# A helical minibinder against a HIT domain protein

The starting design is a 72-residue minibinder, modelled with its second helix lying across a HIT domain-containing protein from Pseudomonadota.

Target sequence: MTDCFVCTKHKTLSPDLAMNIDGYNDFVVAHAPDRTADSTNLIGTLIIEPRVHVQNWSELNPQQAAQLWSLIGRVTGTLYAHSQIEHVYTWVFGDAVSHLHVWLMPRYKGTPREYWGIKVSEWPEAPKGGQVQMASFIKELNALTSKAETA

Starting binder sequence: MSEKERLKKSYEELVERYGDYEGSQKALFRVEYYLFYAEEMPAYRENKKLIKILKEAVEELKKLVEKYKKQQ

Computed backbone of the complex, before any changes:
């Protein structure tokens, strides 16, 4: 059954918003797509999801779980390589859709403390944008990932 | 501008740029993601008015997508 928004998203996701990370073909790493026409997405908001429809952590076998956490660590490291990101929040909620998904939310240098944590995307001066800015950011991350792989 | 007006404007811009079918598909995806986001995020998940508006918009856009798919 494919009533799941996440499963549908995996079939229709723009390649421009996906990170290319060798060895993790069973997972999708992508920028969260536009939620509004106002180009107001926090740039660097990433979502990591297994391609297989599993509802929560308990449905992953040990190899899948190890790969997922390894991937989260690698993507987090790539985000920290971006000169303007000072912190990365990792969130798993699961209330909207029963397909396991992990949010990575960057905190940019200069973010006032009242916007730390779950409010990080609400800082008015945080880097925000739409398709063009998100795709450009993913291109930067893919370049950083490629350099790390050849180091 | 109200959230319903903002959604309508977003839909109209996508249809103008991409045509009825593709524009409606893109609008549906955007609103489906917005609903996903609103039901996940602590700041939004208790905003029942917004969530109702988004759910209704999804259903309306599904109908538009089906309408224009049949006109392909």
């Amino acid at each position: 059954m494919t009533d799941c928004f996440v499963c549908t998203k995996h079939k229709t996701l723009s390649p421009d918003l996906a990170m290319n990370i060798d060895g993790y073909n069973d997972f999708v790493v992508a920028h969260a797509p536009d939620r509004t026409a106002d180009s107001t997405n926090l740039i660097g908001t990433l979502i990591i999801e297994p391609r297989v429809h599993v509802q929560n952590w308990s449905e992953l076998n040990p190899q899948q779980a190890a790969q997922l956490w390894s991937l989260i660590g690698r993507v987090t490291g790539t985000l920290y390589a971006h000169s303007q990101i000072e912190h990365v929040y990792t969130w798993v909620f699961g209330d909207a859709v029963s397909h396991l998904h992990v949010w990575l939310m960057p905190r940019y240098k200069g973010t006032p403390r009242e916007y730390w944590g779950i409010k990080v995307s609400e800082w008015p001066e945080a880097p925000k944008g739409g398709q063009v800015q998100m795709a450009s950011f993913i291109k930067e991350l893919n370049a950083l990932t490629s350099k790390a792989e050849t180091a | 501008m109200s959230e319903k007006e903002r959604l309508k404007k977003s839909y109209e811009e996508l249809v103008e740029r991409y045509g009825d079918y593709e524009g409606s598909q893109k609008a549906l995806f955007r609103v489906e993601y917005y609903l996903f986001y609103a039901e996940e995020m602590p700041a939004y998940r208790e905003n029942k008015k917004l969530i109702k508006i988004l759910k209704e918009a999804v259903e309306e856009l599904k109908k538009l997508v089906e309408k224009y798919k049949k006109q392909q």

The binder's Phe29, Tyr33 and Phe36 gather around target Phe5, while its Tyr37, Glu40 and Met41 meet target Trp103. The binder's first helix touches target Ala37 and Asp38. All structures and outcomes here are computed, and none has been confirmed by experiment.

## Glu40Asn

Binder Glu40 hydrogen-bonds to the backbone of the target's Gly94–Ala96 loop and to target His101 and Trp103. Relative to the starting design, the Glu40Asn variant is predicted to reduce binding. It has no reliable pose. Backbone NH groups suit a carboxylate, and a neutral amide probably replaces one poorly.

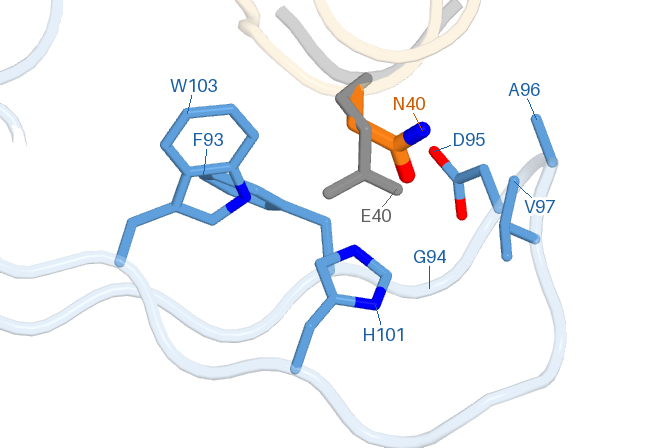
Glu40Asn beside target Gly94–Ala96, His101 and Trp103, with the old side chain gray, the new one orange and target residues blue. These views use one predicted model apiece and draw its polar contacts as dashes; only those that persist from model to model count as bonds in the text.

## Glu40Asp + Arg45Lys

Here binder Glu40 changes together with Arg45, which forms a salt bridge with target Asp95. The pair is predicted to improve binding, and becomes the best design so far. Asp40 keeps the hydrogen bonds, and Lys45 keeps the salt bridge. Asp is about as short as Asn, so charge appears to matter more than reach at position 40, although neither mutation can claim the gain alone.

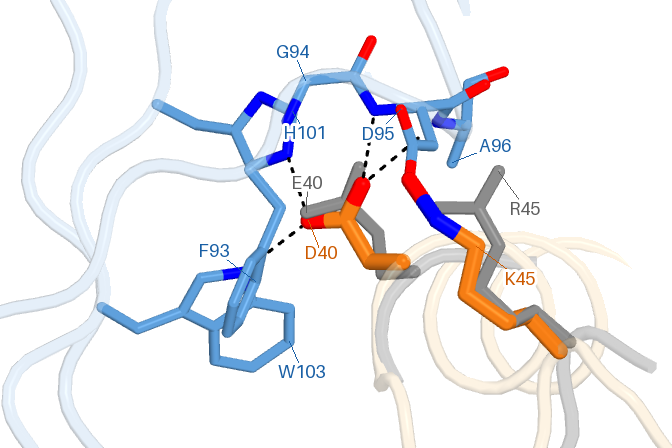
Glu40Asp + Arg45Lys near target Asp95, His101 and Trp103.

## Arg30Asn + Ala43Glu

Binder Arg30 rests on target Arg35 and Thr36, and Ala43 grazes target Glu122. In this variant, the predicted bond with the target is about as strong as in the best design so far, which stays. Asn30 only brushes target Arg35, while Glu43 gains a hydrogen bond to target Ser121. Loss and gain may cancel, or both may be minor.

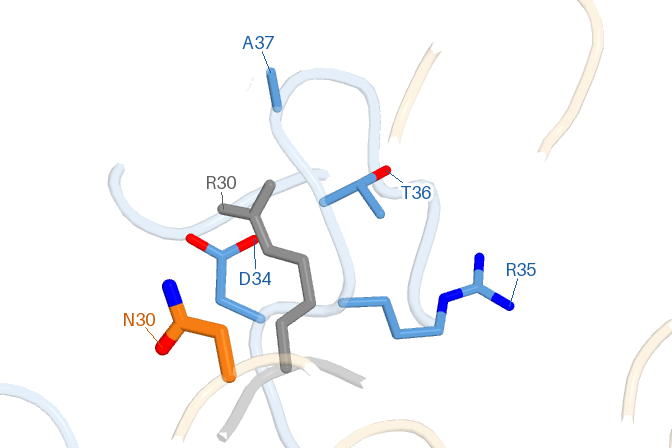
Arg30Asn beside the target's Asp34–Ala37 loop.

## Phe29Val + Arg30Glu

Binder Phe29 lies against target Phe5, Lys9 and Pro33, and Arg30 against target Arg35 and Thr36. The variant is predicted to reduce binding sharply and is set aside. No dependable pose emerges. Valine may cover too little of the nonpolar patch, and glutamate may be repelled by target Asp34.

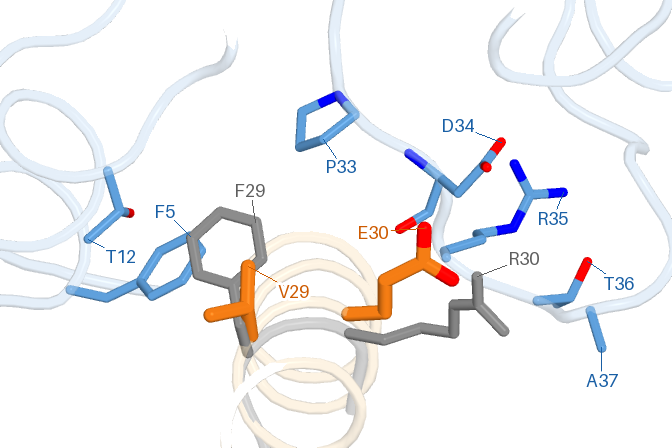
Phe29Val + Arg30Glu laid onto the earlier pose, near target Phe5, Pro33 and Asp34.

## Glu32Met + Tyr44Glu

Binder Glu32 leans on target Phe5, and Tyr44 makes glancing contact with target Arg35. These mutations are expected to impair binding severely, and neither is kept. The binder cannot be placed with confidence, and such modest original contacts do not explain the loss.

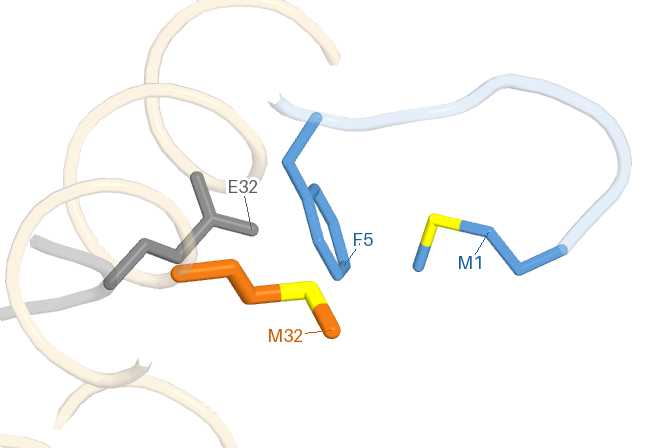
Glu32Met beside target Met1 and Phe5.

## Arg30Asp + Glu39Asp

Binder Arg30 contacts target Arg35 and Thr36, while Glu39 lies on target Ala96. The modelled bond is far weaker than in the best design so far, and the variant is dropped. The binder shifts, Asp30 finds no steady partner, and Asp39 scarcely reaches target Ala96. An acid near target Asp34 is again a suspect, but the shortening at position 39 could also be responsible.

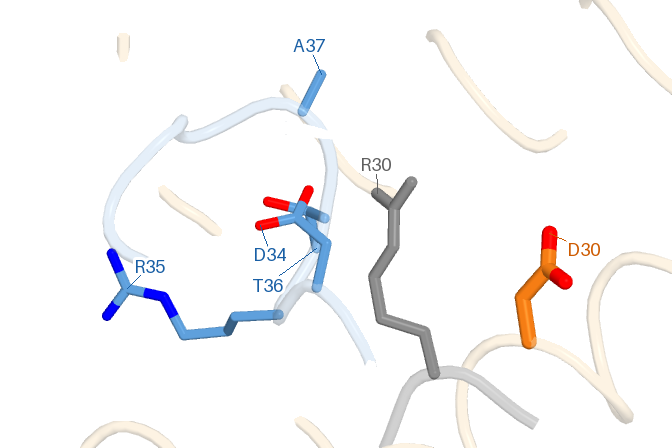
Arg30Asp beside target Asp34, Arg35 and Thr36.

## Glu13Ala + Asp40Asn

Binder Glu13 just reaches target Ala37, whereas Asp40 bonds to the target's Gly94–Ala96 loop, His101 and Trp103. The predicted effect is a large reduction in binding, so the pair is discarded. The pose is uncertain. Since Asn40 also does poorly alone, the missing charge at position 40 is the likelier cause.

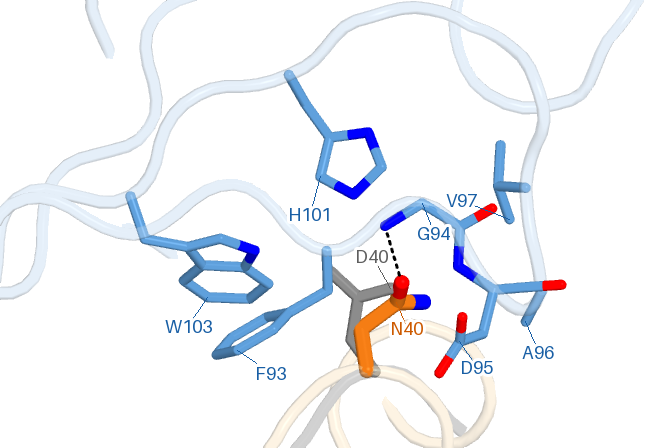
Asp40Asn near target Gly94–Ala96, His101 and Trp103.

## Tyr33Asp + Asp40Glu

Binder Tyr33 sits among target Phe5, Ala32–Arg35 and Trp103, and Asp40Glu restores the original residue at the target's Gly94–Ala96 loop. The combination is expected to weaken binding greatly and is not retained. No convincing pose forms. Glu40 is accommodated in the starting design, so suspicion falls on the small, charged Asp33 in largely nonpolar surroundings.

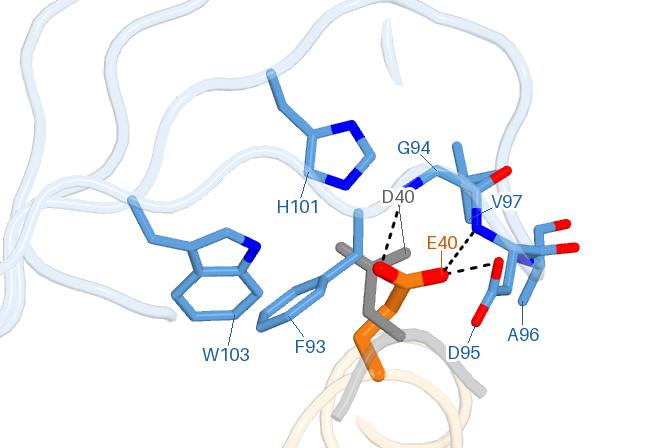
Asp40Glu near target Gly94–Ala96, His101 and Trp103.

## Tyr33Phe

This mutation removes only the hydroxyl from the binder ring that lies among target Phe5, Ala32–Arg35 and Trp103. The predicted bond is stronger, making this the best design so far. Phe33 loses touch with target Asp34 and reaches target Ile47. Burying a hydroxyl without a hydrogen-bond partner is costly, so a plain ring probably suits this pocket better.

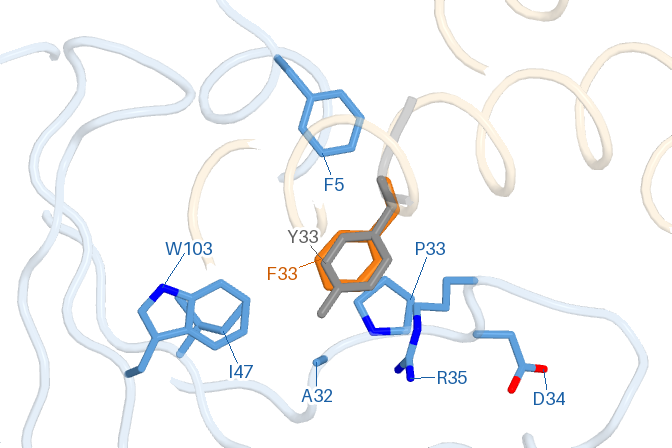
Tyr33Phe among target Phe5, Pro33, Ile47 and Trp103.

## Met41Ile

Binder Met41 nestles against target Trp91, Trp103 and Met105. Met41Ile is predicted to reduce binding substantially, so methionine stays. The variant lacks a trustworthy pose. In this setting, a shorter, branched side chain may follow the tryptophan surfaces less well than flexible methionine.

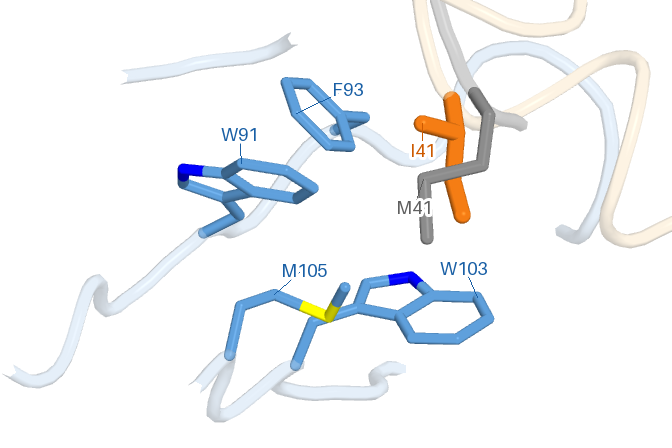
Met41Ile beside target Trp91, Trp103 and Met105.

## Phe36Tyr

Binder Phe36 is surrounded by target Phe5, Val6, Ala96, Val97, His101 and Trp103. Adding a hydroxyl is expected to impair binding badly, and the mutation is rejected. Its placement is unresolved, but this mostly hydrophobic site plausibly offers neither room nor a partner for a polar tip.

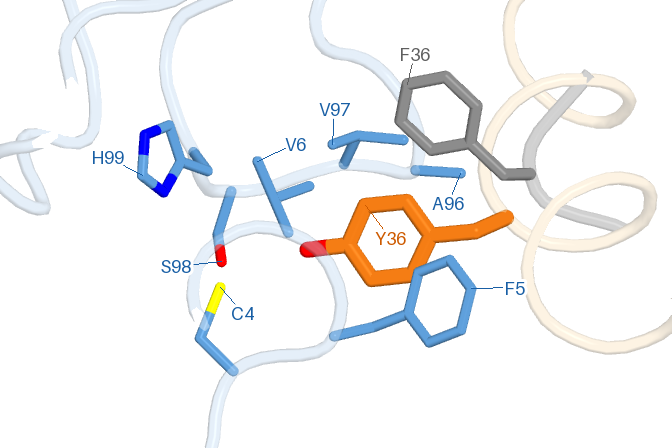
Phe36Tyr near target Phe5, Val6 and Val97.

## Glu32Gln + Met41Ile + Pro42Tyr

Binder Glu32 touches target Phe5, Met41 touches target Trp91, Trp103 and Met105, and Pro42 touches target Phe93 and Ile118. The computed bond is stronger, and all three mutations enter the best design so far.

Gln32 stays on target Phe5, Ile41 keeps both tryptophans, and Tyr42 hydrogen-bonds to target Arg35. Binder Tyr44 now meets target Ile118 and Lys119, while binder Asp40 gives up backbone bonds to target Gly94 and Asp95. Replacing proline may let the helix settle differently, which could explain why isoleucine is tolerated here but not alone. No single mutation can be credited.

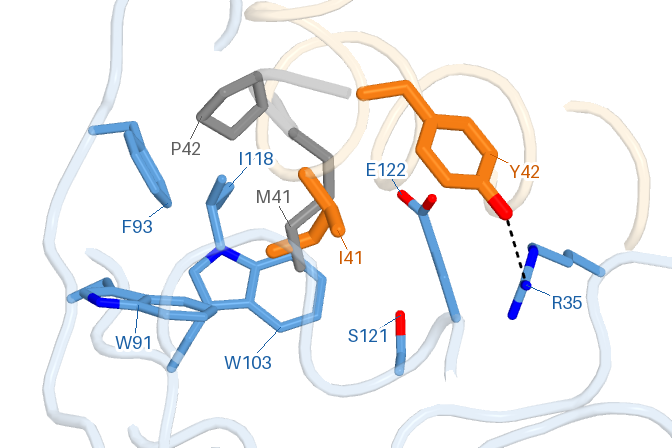
Met41Ile + Pro42Tyr near target Arg35, Trp91, Trp103 and Ile118.

## Asp40Ala

Binder Asp40 now hydrogen-bonds to target His101 and Trp103 and lies against target Phe93. The Asp40Ala variant is predicted to reduce binding steeply, and aspartate remains. There is no credible pose. A methyl group cannot accept hydrogen bonds, which suggests that the remaining ones still anchor the helix.

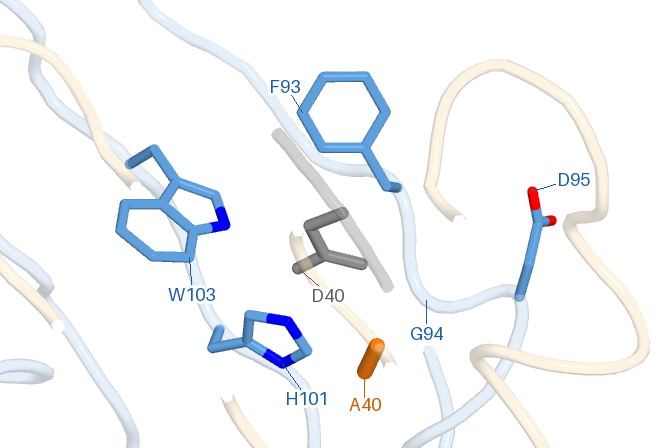
Asp40Ala laid onto the earlier pose, near target Phe93, His101 and Trp103.

## Ser24Ala

Binder Ser24, in the second helix, has no consistent contact with the target. Ser24Ala is expected to make essentially no difference to binding and is not adopted. Ala24 likewise lies outside the interface, which fits the result.

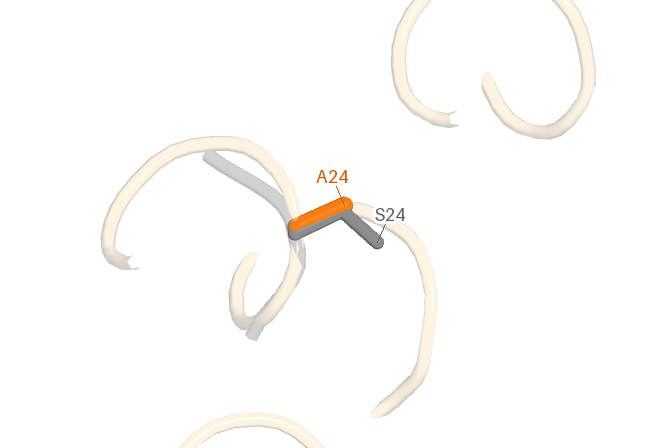
Ser24Ala, with no target residue close enough to be drawn.

## Arg17Lys

Binder Arg17, in the first helix, also lacks a steady target partner. The predicted bond is about as strong as in the best design so far, which is unchanged. Lys17 keeps the charge and stays clear of the target. Elsewhere, binder Arg30 gains a salt bridge to target Asp34 and binder Tyr42 loses its hydrogen bond, with no evident net effect.

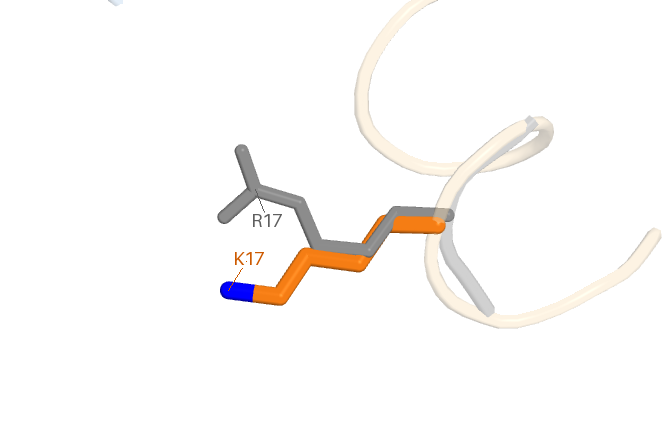
Arg17Lys, with no target residue near enough to be shown.

## Phe33Trp

Binder Phe33 now contacts target Phe5, Lys9, Ala32, Pro33 and Ile47. The variant is predicted to reduce binding markedly, so phenylalanine stays. Trp33 touches the same residues, though binder Phe29 loses target Pro33. The contacts hardly explain so large a drop, but the bulkier ring may crowd the pocket.

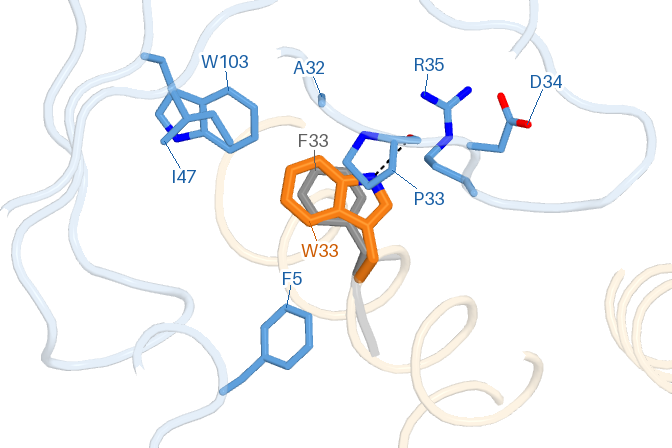
Phe33Trp among target Phe5, Pro33, Ile47 and Trp103.

## Glu39Asp + Asp40Phe

Binder Glu39 rests on target Ala96, and Asp40 bonds to target His101 and Trp103. The pair is expected to impair binding heavily and is left behind. No reliable pose results. Phenylalanine puts bulk in place of a hydrogen-bond acceptor, a likely cause, though Asp39 may contribute.

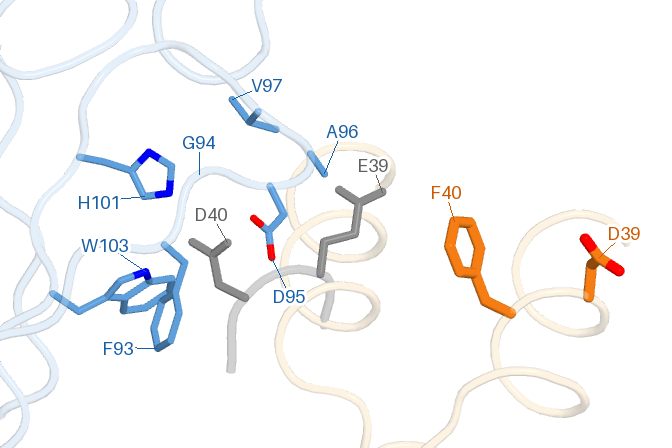
Glu39Asp + Asp40Phe laid onto the earlier pose, near target Ala96, His101 and Trp103.

## Glu13Tyr + Phe29Asp + Tyr37Gln

Binder Glu13 grazes target Ala37, and Phe29 covers target Phe5, Lys9 and Pro33. Binder Tyr37 lies against target Arg35 and Trp103 and hydrogen-bonds to target Ser121. The modelled bond is far weaker, so the best design so far stands. The variant has no settled pose. Losing two interface rings is the probable reason, though the mutations cannot be separated.

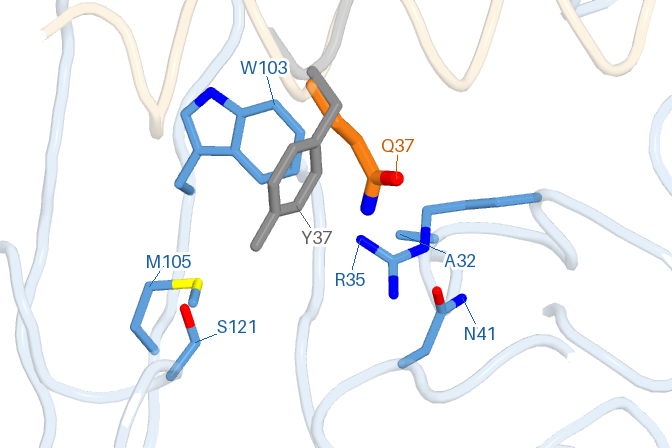
Tyr37Gln near target Arg35, Trp103 and Ser121.

## What this target wants from a binder

The best design overall carries Glu32Gln + Tyr33Phe + Glu40Asp + Met41Ile + Pro42Tyr + Arg45Lys. It is predicted to bind far better than the starting design, with a confidently modelled interface.

Final binder sequence: MSEKERLKKSYEELVERYGDYEGSQKALFRVQFYLFYAEDIYAYKENKKLIKILKEAVEELKKLVEKYKKQQ

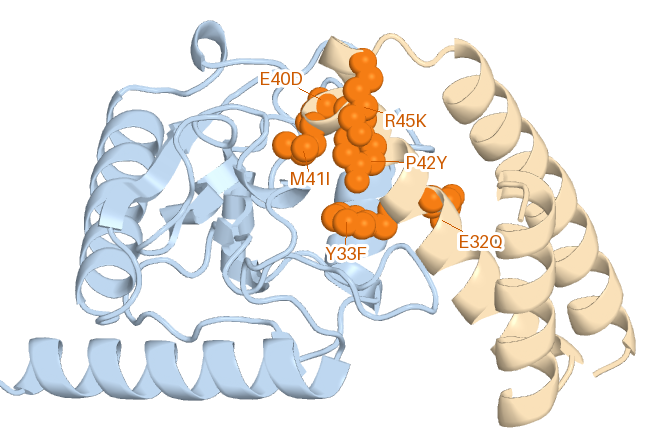
The final complex, with the target pale blue, the binder pale orange and the side chains that differ from the start as orange spheres.

The predictions favor a helix with an aromatic face running from target Phe5 to Trp103. Phenylalanine is preferred at binder position 33, over both tyrosine and tryptophan, and at position 36, over tyrosine. Binder Phe29 and Tyr37 also seem worth keeping, although they change only alongside other mutations.

At binder position 40, the predictions favor a carboxylate that accepts hydrogen bonds from target His101 and Trp103. Glutamate and aspartate both fit, whereas every variant with asparagine, alanine or phenylalanine there fares worse. Position 41 suits a hydrophobic side chain against target Trp91 and Trp103, with isoleucine favored only in the company of Gln32 and Tyr42. In the final model, binder Tyr42 bonds to target Arg35, and binder Tyr44 and Lys45 engage target Glu122.

Conservative changes at binder positions 17 and 24 are predicted to matter little. With less certainty, the predictions discourage an acid at position 30 and a shorter side chain at position 39. Above all, they favor keeping the carboxylate at position 40 and keeping hydroxyls and extra bulk off the rings at positions 33 and 36.